The target is a bacterial 8-oxo-dGTP diphosphatase.

Target sequence: MLMVVAVAMVDRDGRILVQQRPEGRAMAGLWEFPGGKLEAGETPEQALVRELAEELAIDVEEACLAPACFASDTLGEKHLLLLLYVCRKWRGTPVAQEASALRWVRPAQLHALDMPPADKPLIGLLEALV

Starting minibinder: QTEKENTAVTERFLRRMYWQTGYRFVSGEETDDPPPDNSVNVGAADWVVEGNDEEVWVLGNVFRFRRRDADQ

Predicted starting complex, target first:
Amino acid sequence: MLMVVAVAMVDRDGRILVQQRPEGRAMAGLWEFPGGKLEAGETPEQALVRELAEELAIDVEEACLAPACFASDTLGEKHLLLLLYVCRKWRGTPVAQEASALRWVRPAQLHALDMPPADKPLIGLLEALV
Amino acid sequence: QTEKENTAVTERFLRRMYWQTGYRFVSGEETDDPPPDNSVNVGAADWVVEGNDEEVWVLGNVFRFRRRDADQ
């Protein structure tokens, strides 16, 4: 079982930030929610604060990360659990430090993006919450 | 990540998620039982919704929640 945390950053207009996976990585060119794997001893919130600083150069308080939904997918005989948070408040302007591109999209537009299998089930769930 | 760590992370996430939507945690336990026939499967998890109660079957555990506003 692989545990991954991710966040839907929601701006004042109700748009959601997605990032494009860089060349040389699995599923390069697909759009995903920012996030990553937990490191040893981290809570999910600690992992997201770290990942958002590394990936987007933004500062997010743990208290501003709200658990929203989760989904799962299969990786061979193992399962992936993706824990999705929502965040509406941060400091700084997101900058792609690892991703090929960033995009702000309205929730309904997420269905038109090429996303990893693990992220796709989250779209319908997220639309109900934002 | 160990199986025990994954279970603890998942339980904490579910407790917070459900609390925010009006549910309190009732119980969590390991189980070898299959999910009930009326469960809805999504990948590694199965959900059961029955009235004021919800269950999440995941990682060889069942986590149970109940709507908080029932005692008015």

All the structures and binding changes here are computational predictions, not experimental observations.

The first mutant is F13I+W47M. In the parent, the best binder so far, helix residue F13 sits among target P67, C69, F70, L83, L84 and Y85, while strand residue W47 lies against target F70. The pair is predicted to be strongly deleterious. No reliable pose emerges; losing two aromatic rings probably leaves this hydrophobic patch poorly covered.

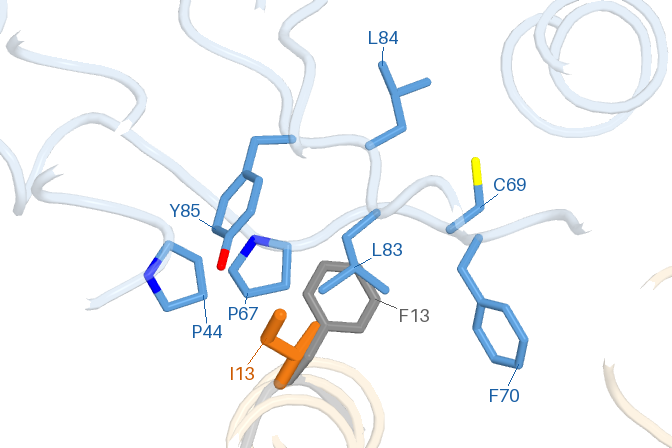
F13I is overlaid on the parent's pose near target P67, F70 and Y85, with the old side chain gray, the new one orange and target residues blue. These views use one predicted model apiece and draw its polar contacts as dashes; a bond that most other predictions lack is treated as absent in the text.

Q1F+F13I combines the same helix substitution with one at the binder's N-terminus, which only grazes target L38 and E39. It badly underperforms the parent in silico, again without a credible pose. Suspicion falls on the shared isoleucine, which is shorter than phenylalanine and lacks its flat face.

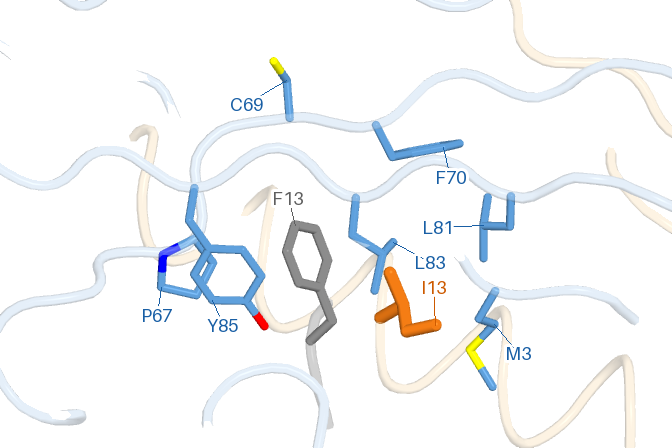
F13I is shown with target P67, F70, L83 and Y85.

N6S+R16K alters two helix residues: N6 touches target M3, and R16 forms a salt bridge with target E45 while leaning on P67. The result is predicted to be neutral. Lysine keeps both interactions, serine touches target M1 and M3, and binder Q1 gains packing and a hydrogen bond with M3. Another long cation apparently serves at position 16, but the parent is retained.

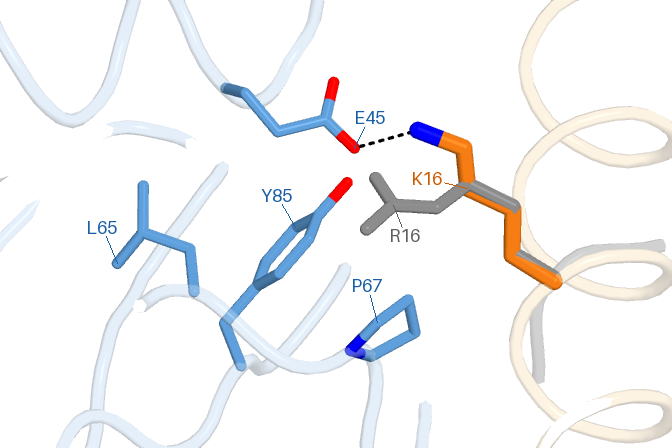
R16K is shown with target E45 and P67.

In R16F+L59S, that arginine changes along with loop residue L59, which contacts target M1 and L81. This is computed to be highly unfavorable. The binder cannot be placed reliably, plausibly because phenylalanine cannot form the salt bridge and serine offers little hydrophobic surface.

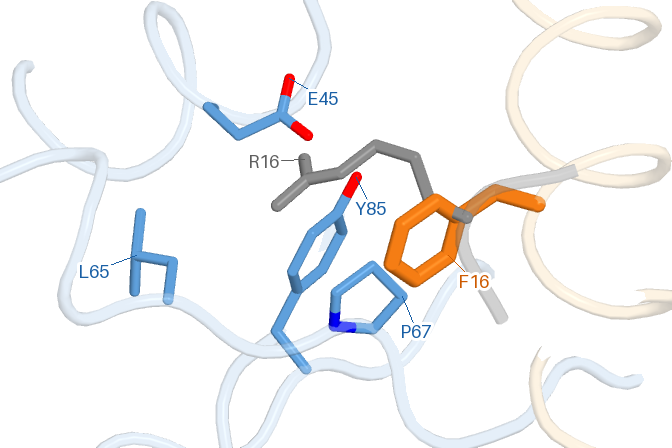
R16F appears beside target E45, L65 and P67.

N6P+A44G replaces the asparagine beside target M3 and a loop alanine whose backbone hydrogen-bonds to target S72. Predicted binding is essentially unchanged, and the parent stays. Proline touches target M1 and M3, while glycine only brushes S72. Binder V42 and V58 pick up target L125 and F70, respectively, perhaps offsetting the loss of V9's contacts with target L38 and P44.

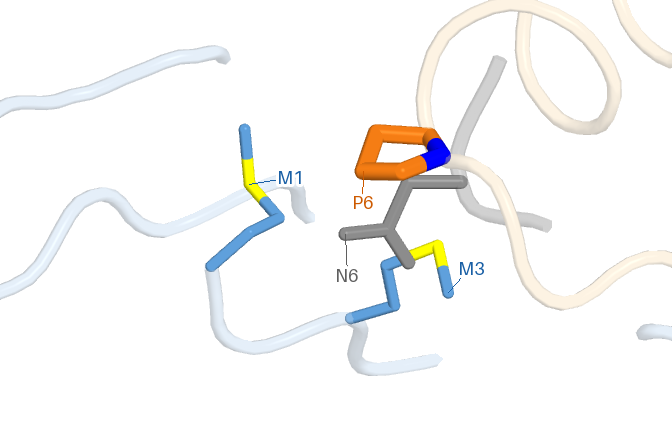
N6P is shown with target M1 and M3.

F13G+V56A trims the central phenylalanine and a strand valine, both neighbors of target F70. It is predicted to impair binding severely. No dependable pose results; glycine would be expected both to leave a cavity and to loosen the helix.

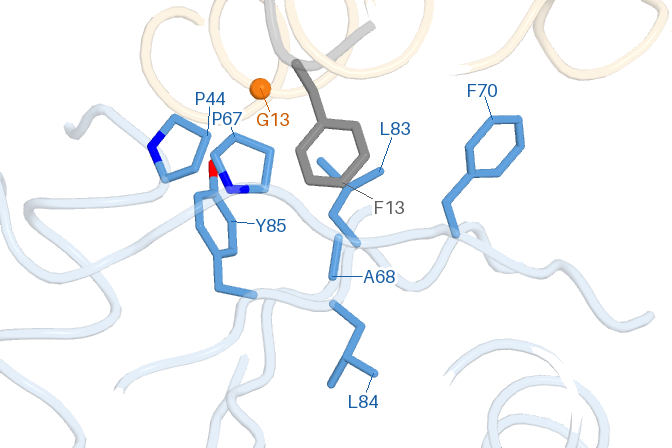
F13G is overlaid on the parent's pose among target P67, F70 and L83.

R12E+F13Y reverses the charge of R12, the binder's other salt-bridge partner for target E45, and adds a hydroxyl to the ring in the hydrophobic patch. The mutant is computed to be very unfavorable, and its placement is uncertain. Repulsion from E45 or a poorly accommodated hydroxyl could each be responsible.

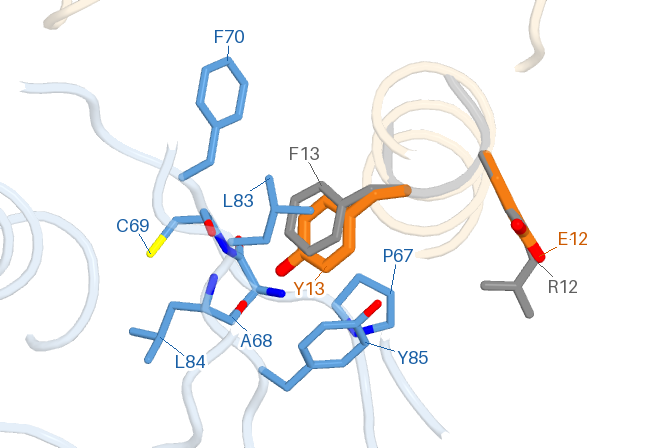
R12E+F13Y is laid onto the parent's pose near target P67, F70 and Y85.

F13M+W47Y revisits the two binder aromatics that meet target F70. In silico it underperforms by a wide margin, with no trustworthy pose. Flexible methionine may be a poor stand-in for a rigid ring, though the tyrosine could also contribute.

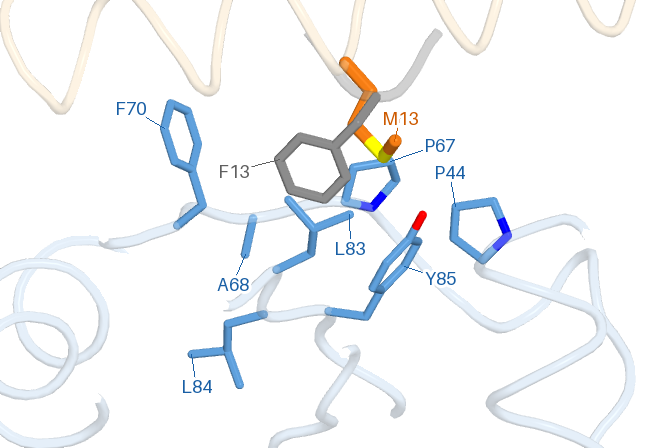
F13M is shown among target P67, F70, L83 and Y85.

L14W+R16L enlarges a helix leucine resting on target F70 and removes an arginine paired with target E45. The combination is predicted to be highly deleterious. Without a reliable pose, crowding at position 14 and the missing charge both remain possible causes.

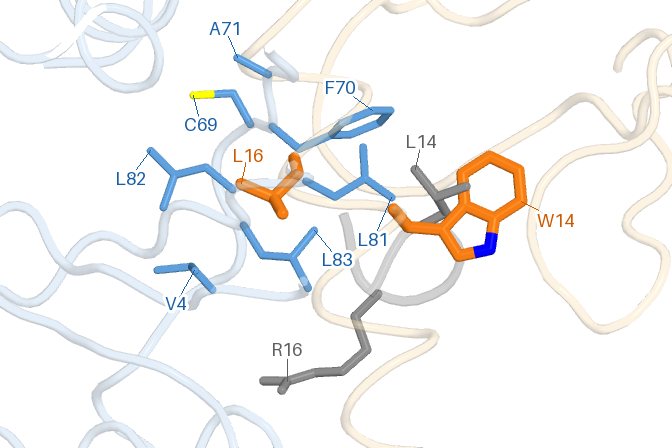
L14W+R16L is overlaid on the parent's pose near target F70, L81 and L83.

R16P+L59V changes the same arginine and the loop leucine against target M1 and L81. Binding is predicted to be greatly impaired, and no clear pose is found. Besides giving up the salt bridge, proline probably distorts the helix here.

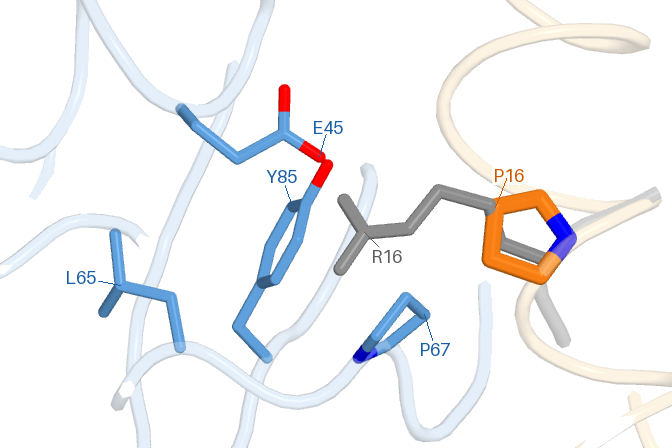
R16P appears with target E45 and P67.

L14W+Q20F puts aromatics in place of the leucine on target F70 and a helix glutamine that scarcely reaches target A66 and P67. It is computed to be strongly unfavorable, with no convincing pose. Both L14W mutants fare alike, suggesting limited room beside F70, though neither isolates the tryptophan.

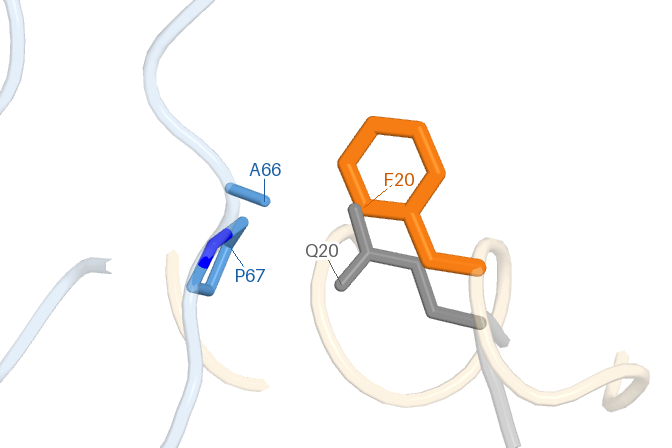
Q20F is shown with target A66 and P67.

V9M+F13W enlarges both the central phenylalanine and a helix valine that contacts target M3, L38 and P44. The mutant underperforms the parent in silico. Its pose is unresolved, but extra hydrophobic bulk seems not to replace a good fit.

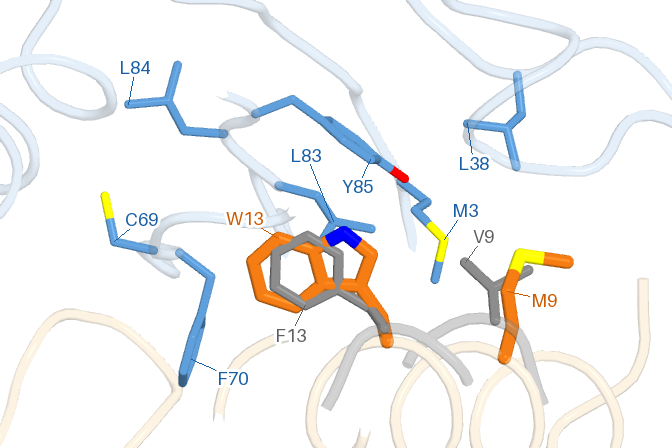
V9M+F13W is shown with target M3, L38, F70 and Y85.

R12L+R16N replaces both arginines that pair with target E45. This is predicted to be deleterious. No firm pose emerges, perhaps because the glutamate is left without either charged partner.

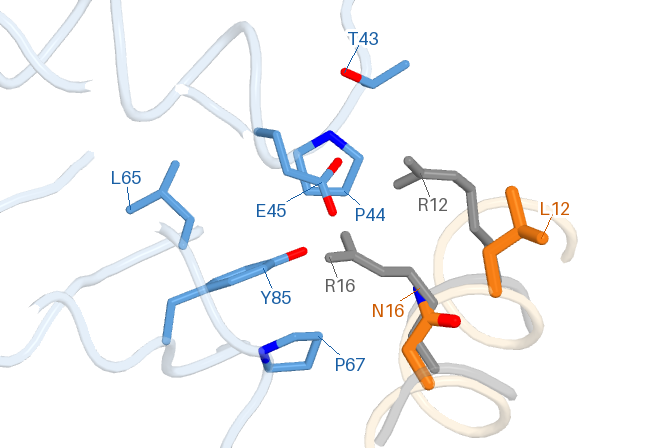
R12L+R16N appears beside target P44, E45 and P67.

F13I+M17L changes the central ring together with M17, which lies along target P67, A68 and C69 one helical turn away. It is predicted to impair binding sharply, and placement is again unreliable. F13I now fares poorly with three different partners, which strengthens the case against it.

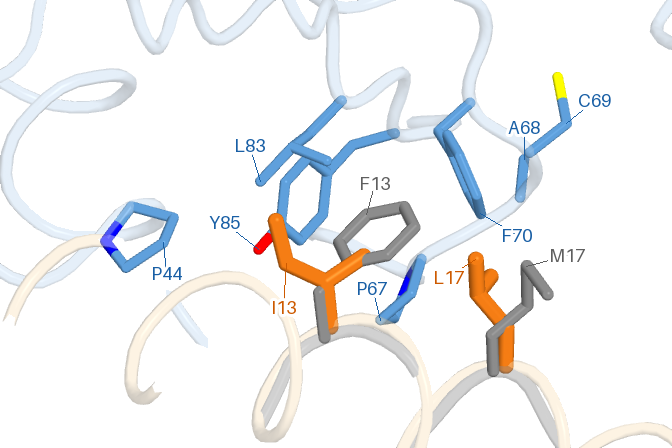
F13I+M17L is laid onto the parent's pose near target P67, A68, C69 and F70.

R12Y+W47R exchanges an arginine bridging to target E45 and the tryptophan on target F70. The mutant outperforms the parent in silico and becomes the new parent. Y12 hydrogen-bonds to E45 and lies against both it and target P44, whereas R47 only skims F70. Binder M17 and A44 gain contact with F70, A44 also reaches target A71, and binder V56 loses F70. Tyrosine may help by combining a polar bond with ring packing, or removing the tryptophan may let the loop settle closer; the two effects are not separated.

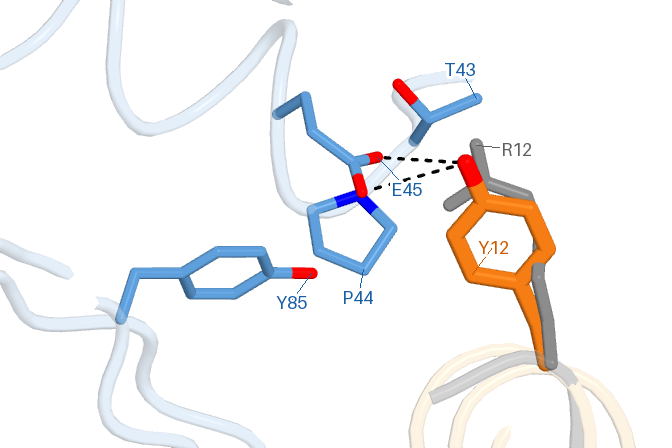
R12Y is shown with target P44 and E45.

On this background, R16E+A44V reverses the remaining charge paired with target E45 and enlarges the alanine now against target F70, A71 and S72. The change is computed to be unfavorable. E16 still touches target P67 but loses the salt bridge, while V44 contacts target M1 and H79 instead and hydrogen-bonds to S72 through its backbone. Repulsion between the glutamates is a likely cost, possibly compounded by the altered loop packing.

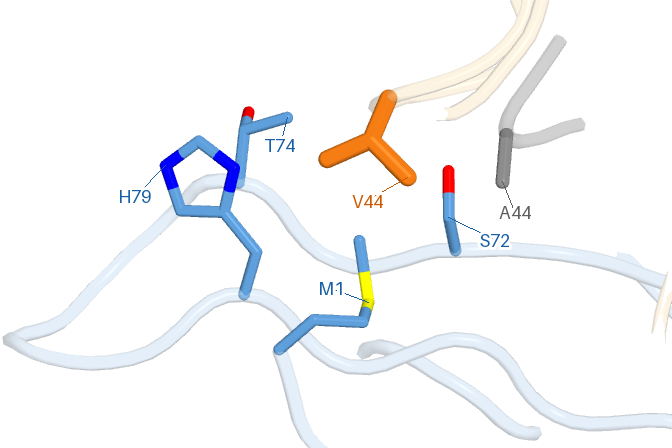
A44V is shown near target M1, S72 and H79, with the parent laid onto the new pose.

G43A+A44G moves a methyl group one step along the binder loop, where G43 barely reaches target L125 and A44 contacts target F70, A71 and S72. The swap is predicted to be strongly beneficial and is carried forward. A43 nestles against A71 and makes a backbone-to-backbone hydrogen bond with S72, which G44 only grazes. Binder R47 and V56 now both engage F70, although F13 loses target L84. Glycine's flexibility may let the neighboring alanine align with the target strand. A44G was part of a neutral pair earlier, so it may not suffice alone.

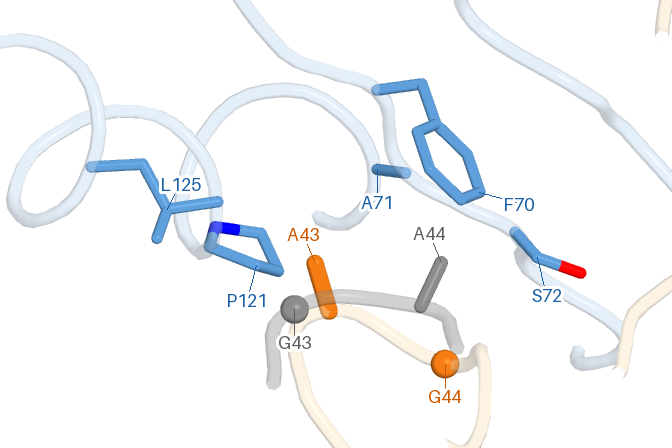
G43A+A44G is shown with target F70, A71, S72 and L125.

R16M+V56F alters the new parent's arginine at target E45 and P67, and its valine on target F70. In silico, it underperforms heavily. Methionine keeps P67 but forfeits the salt bridge, and F56 touches F70 while binder R47 loses that contact. The lost charge, crowding by the new ring, or both could explain this.

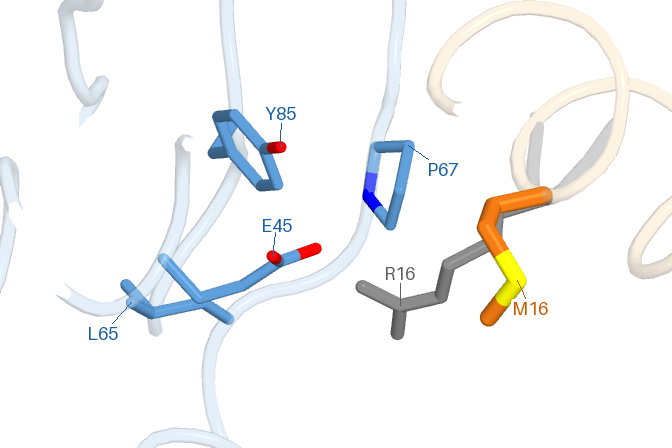
R16M appears beside target E45 and P67.

A43I+R47L replaces the alanine at target A71 and S72 and the arginine lying on target F70. It is computed to be very unfavorable, so the parent stands. No reliable pose is obtained; a branched side chain at position 43 may keep the two backbones apart, though the leucine cannot be excluded.

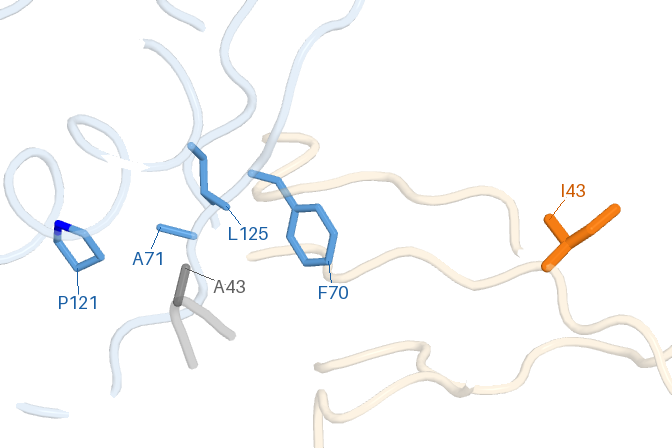
A43I is overlaid on the parent's pose near target F70, A71, P121 and L125.

The best design overall carries R12Y+G43A+A44G+W47R. It has a confidently modelled interface and is predicted to bind far better than the start.

Its sequence: QTEKENTAVTEYFLRRMYWQTGYRFVSGEETDDPPPDNSVNVAGADRVVEGNDEEVWVLGNVFRFRRRDADQ

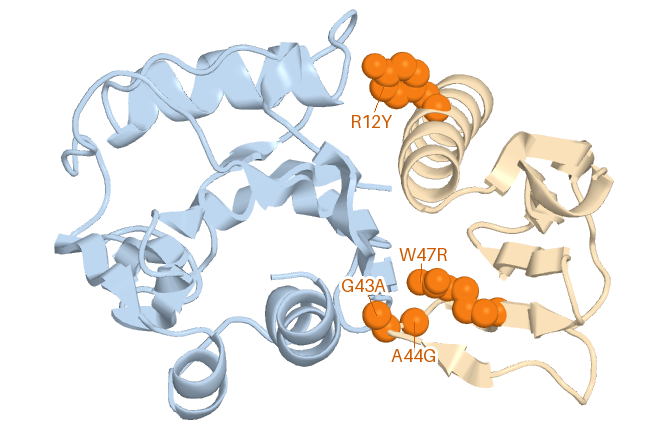
The whole final complex is shown with the target pale blue, the binder pale orange and side chains that differ from the start as orange spheres.

The predictions favor a binder that covers the hydrophobic patch around target F70 with closely fitting side chains. Phenylalanine at binder position 13 appears central, since every mutant replacing it underperforms, although each carries a second substitution. Binder L14, M17, A45 and V56 complete that surface, with V9 and L59 packing toward the target's N-terminus. Position 47 need not be aromatic, as arginine also lies against F70.

At target E45, the preferred arrangement is a long cation at binder position 16, arginine or lysine, alongside a hydrogen-bond donor at 12, which is tyrosine in the best design. Beside target A71 and S72, the predictions favor a compact loop with alanine at 43 and glycine at 44, allowing a hydrogen bond between the backbones. With the caveat that all substitutions come in pairs, they argue against acidic residues facing E45, losing the positive charge at 16, and adding bulk at binder positions 14, 43, 44 or 56.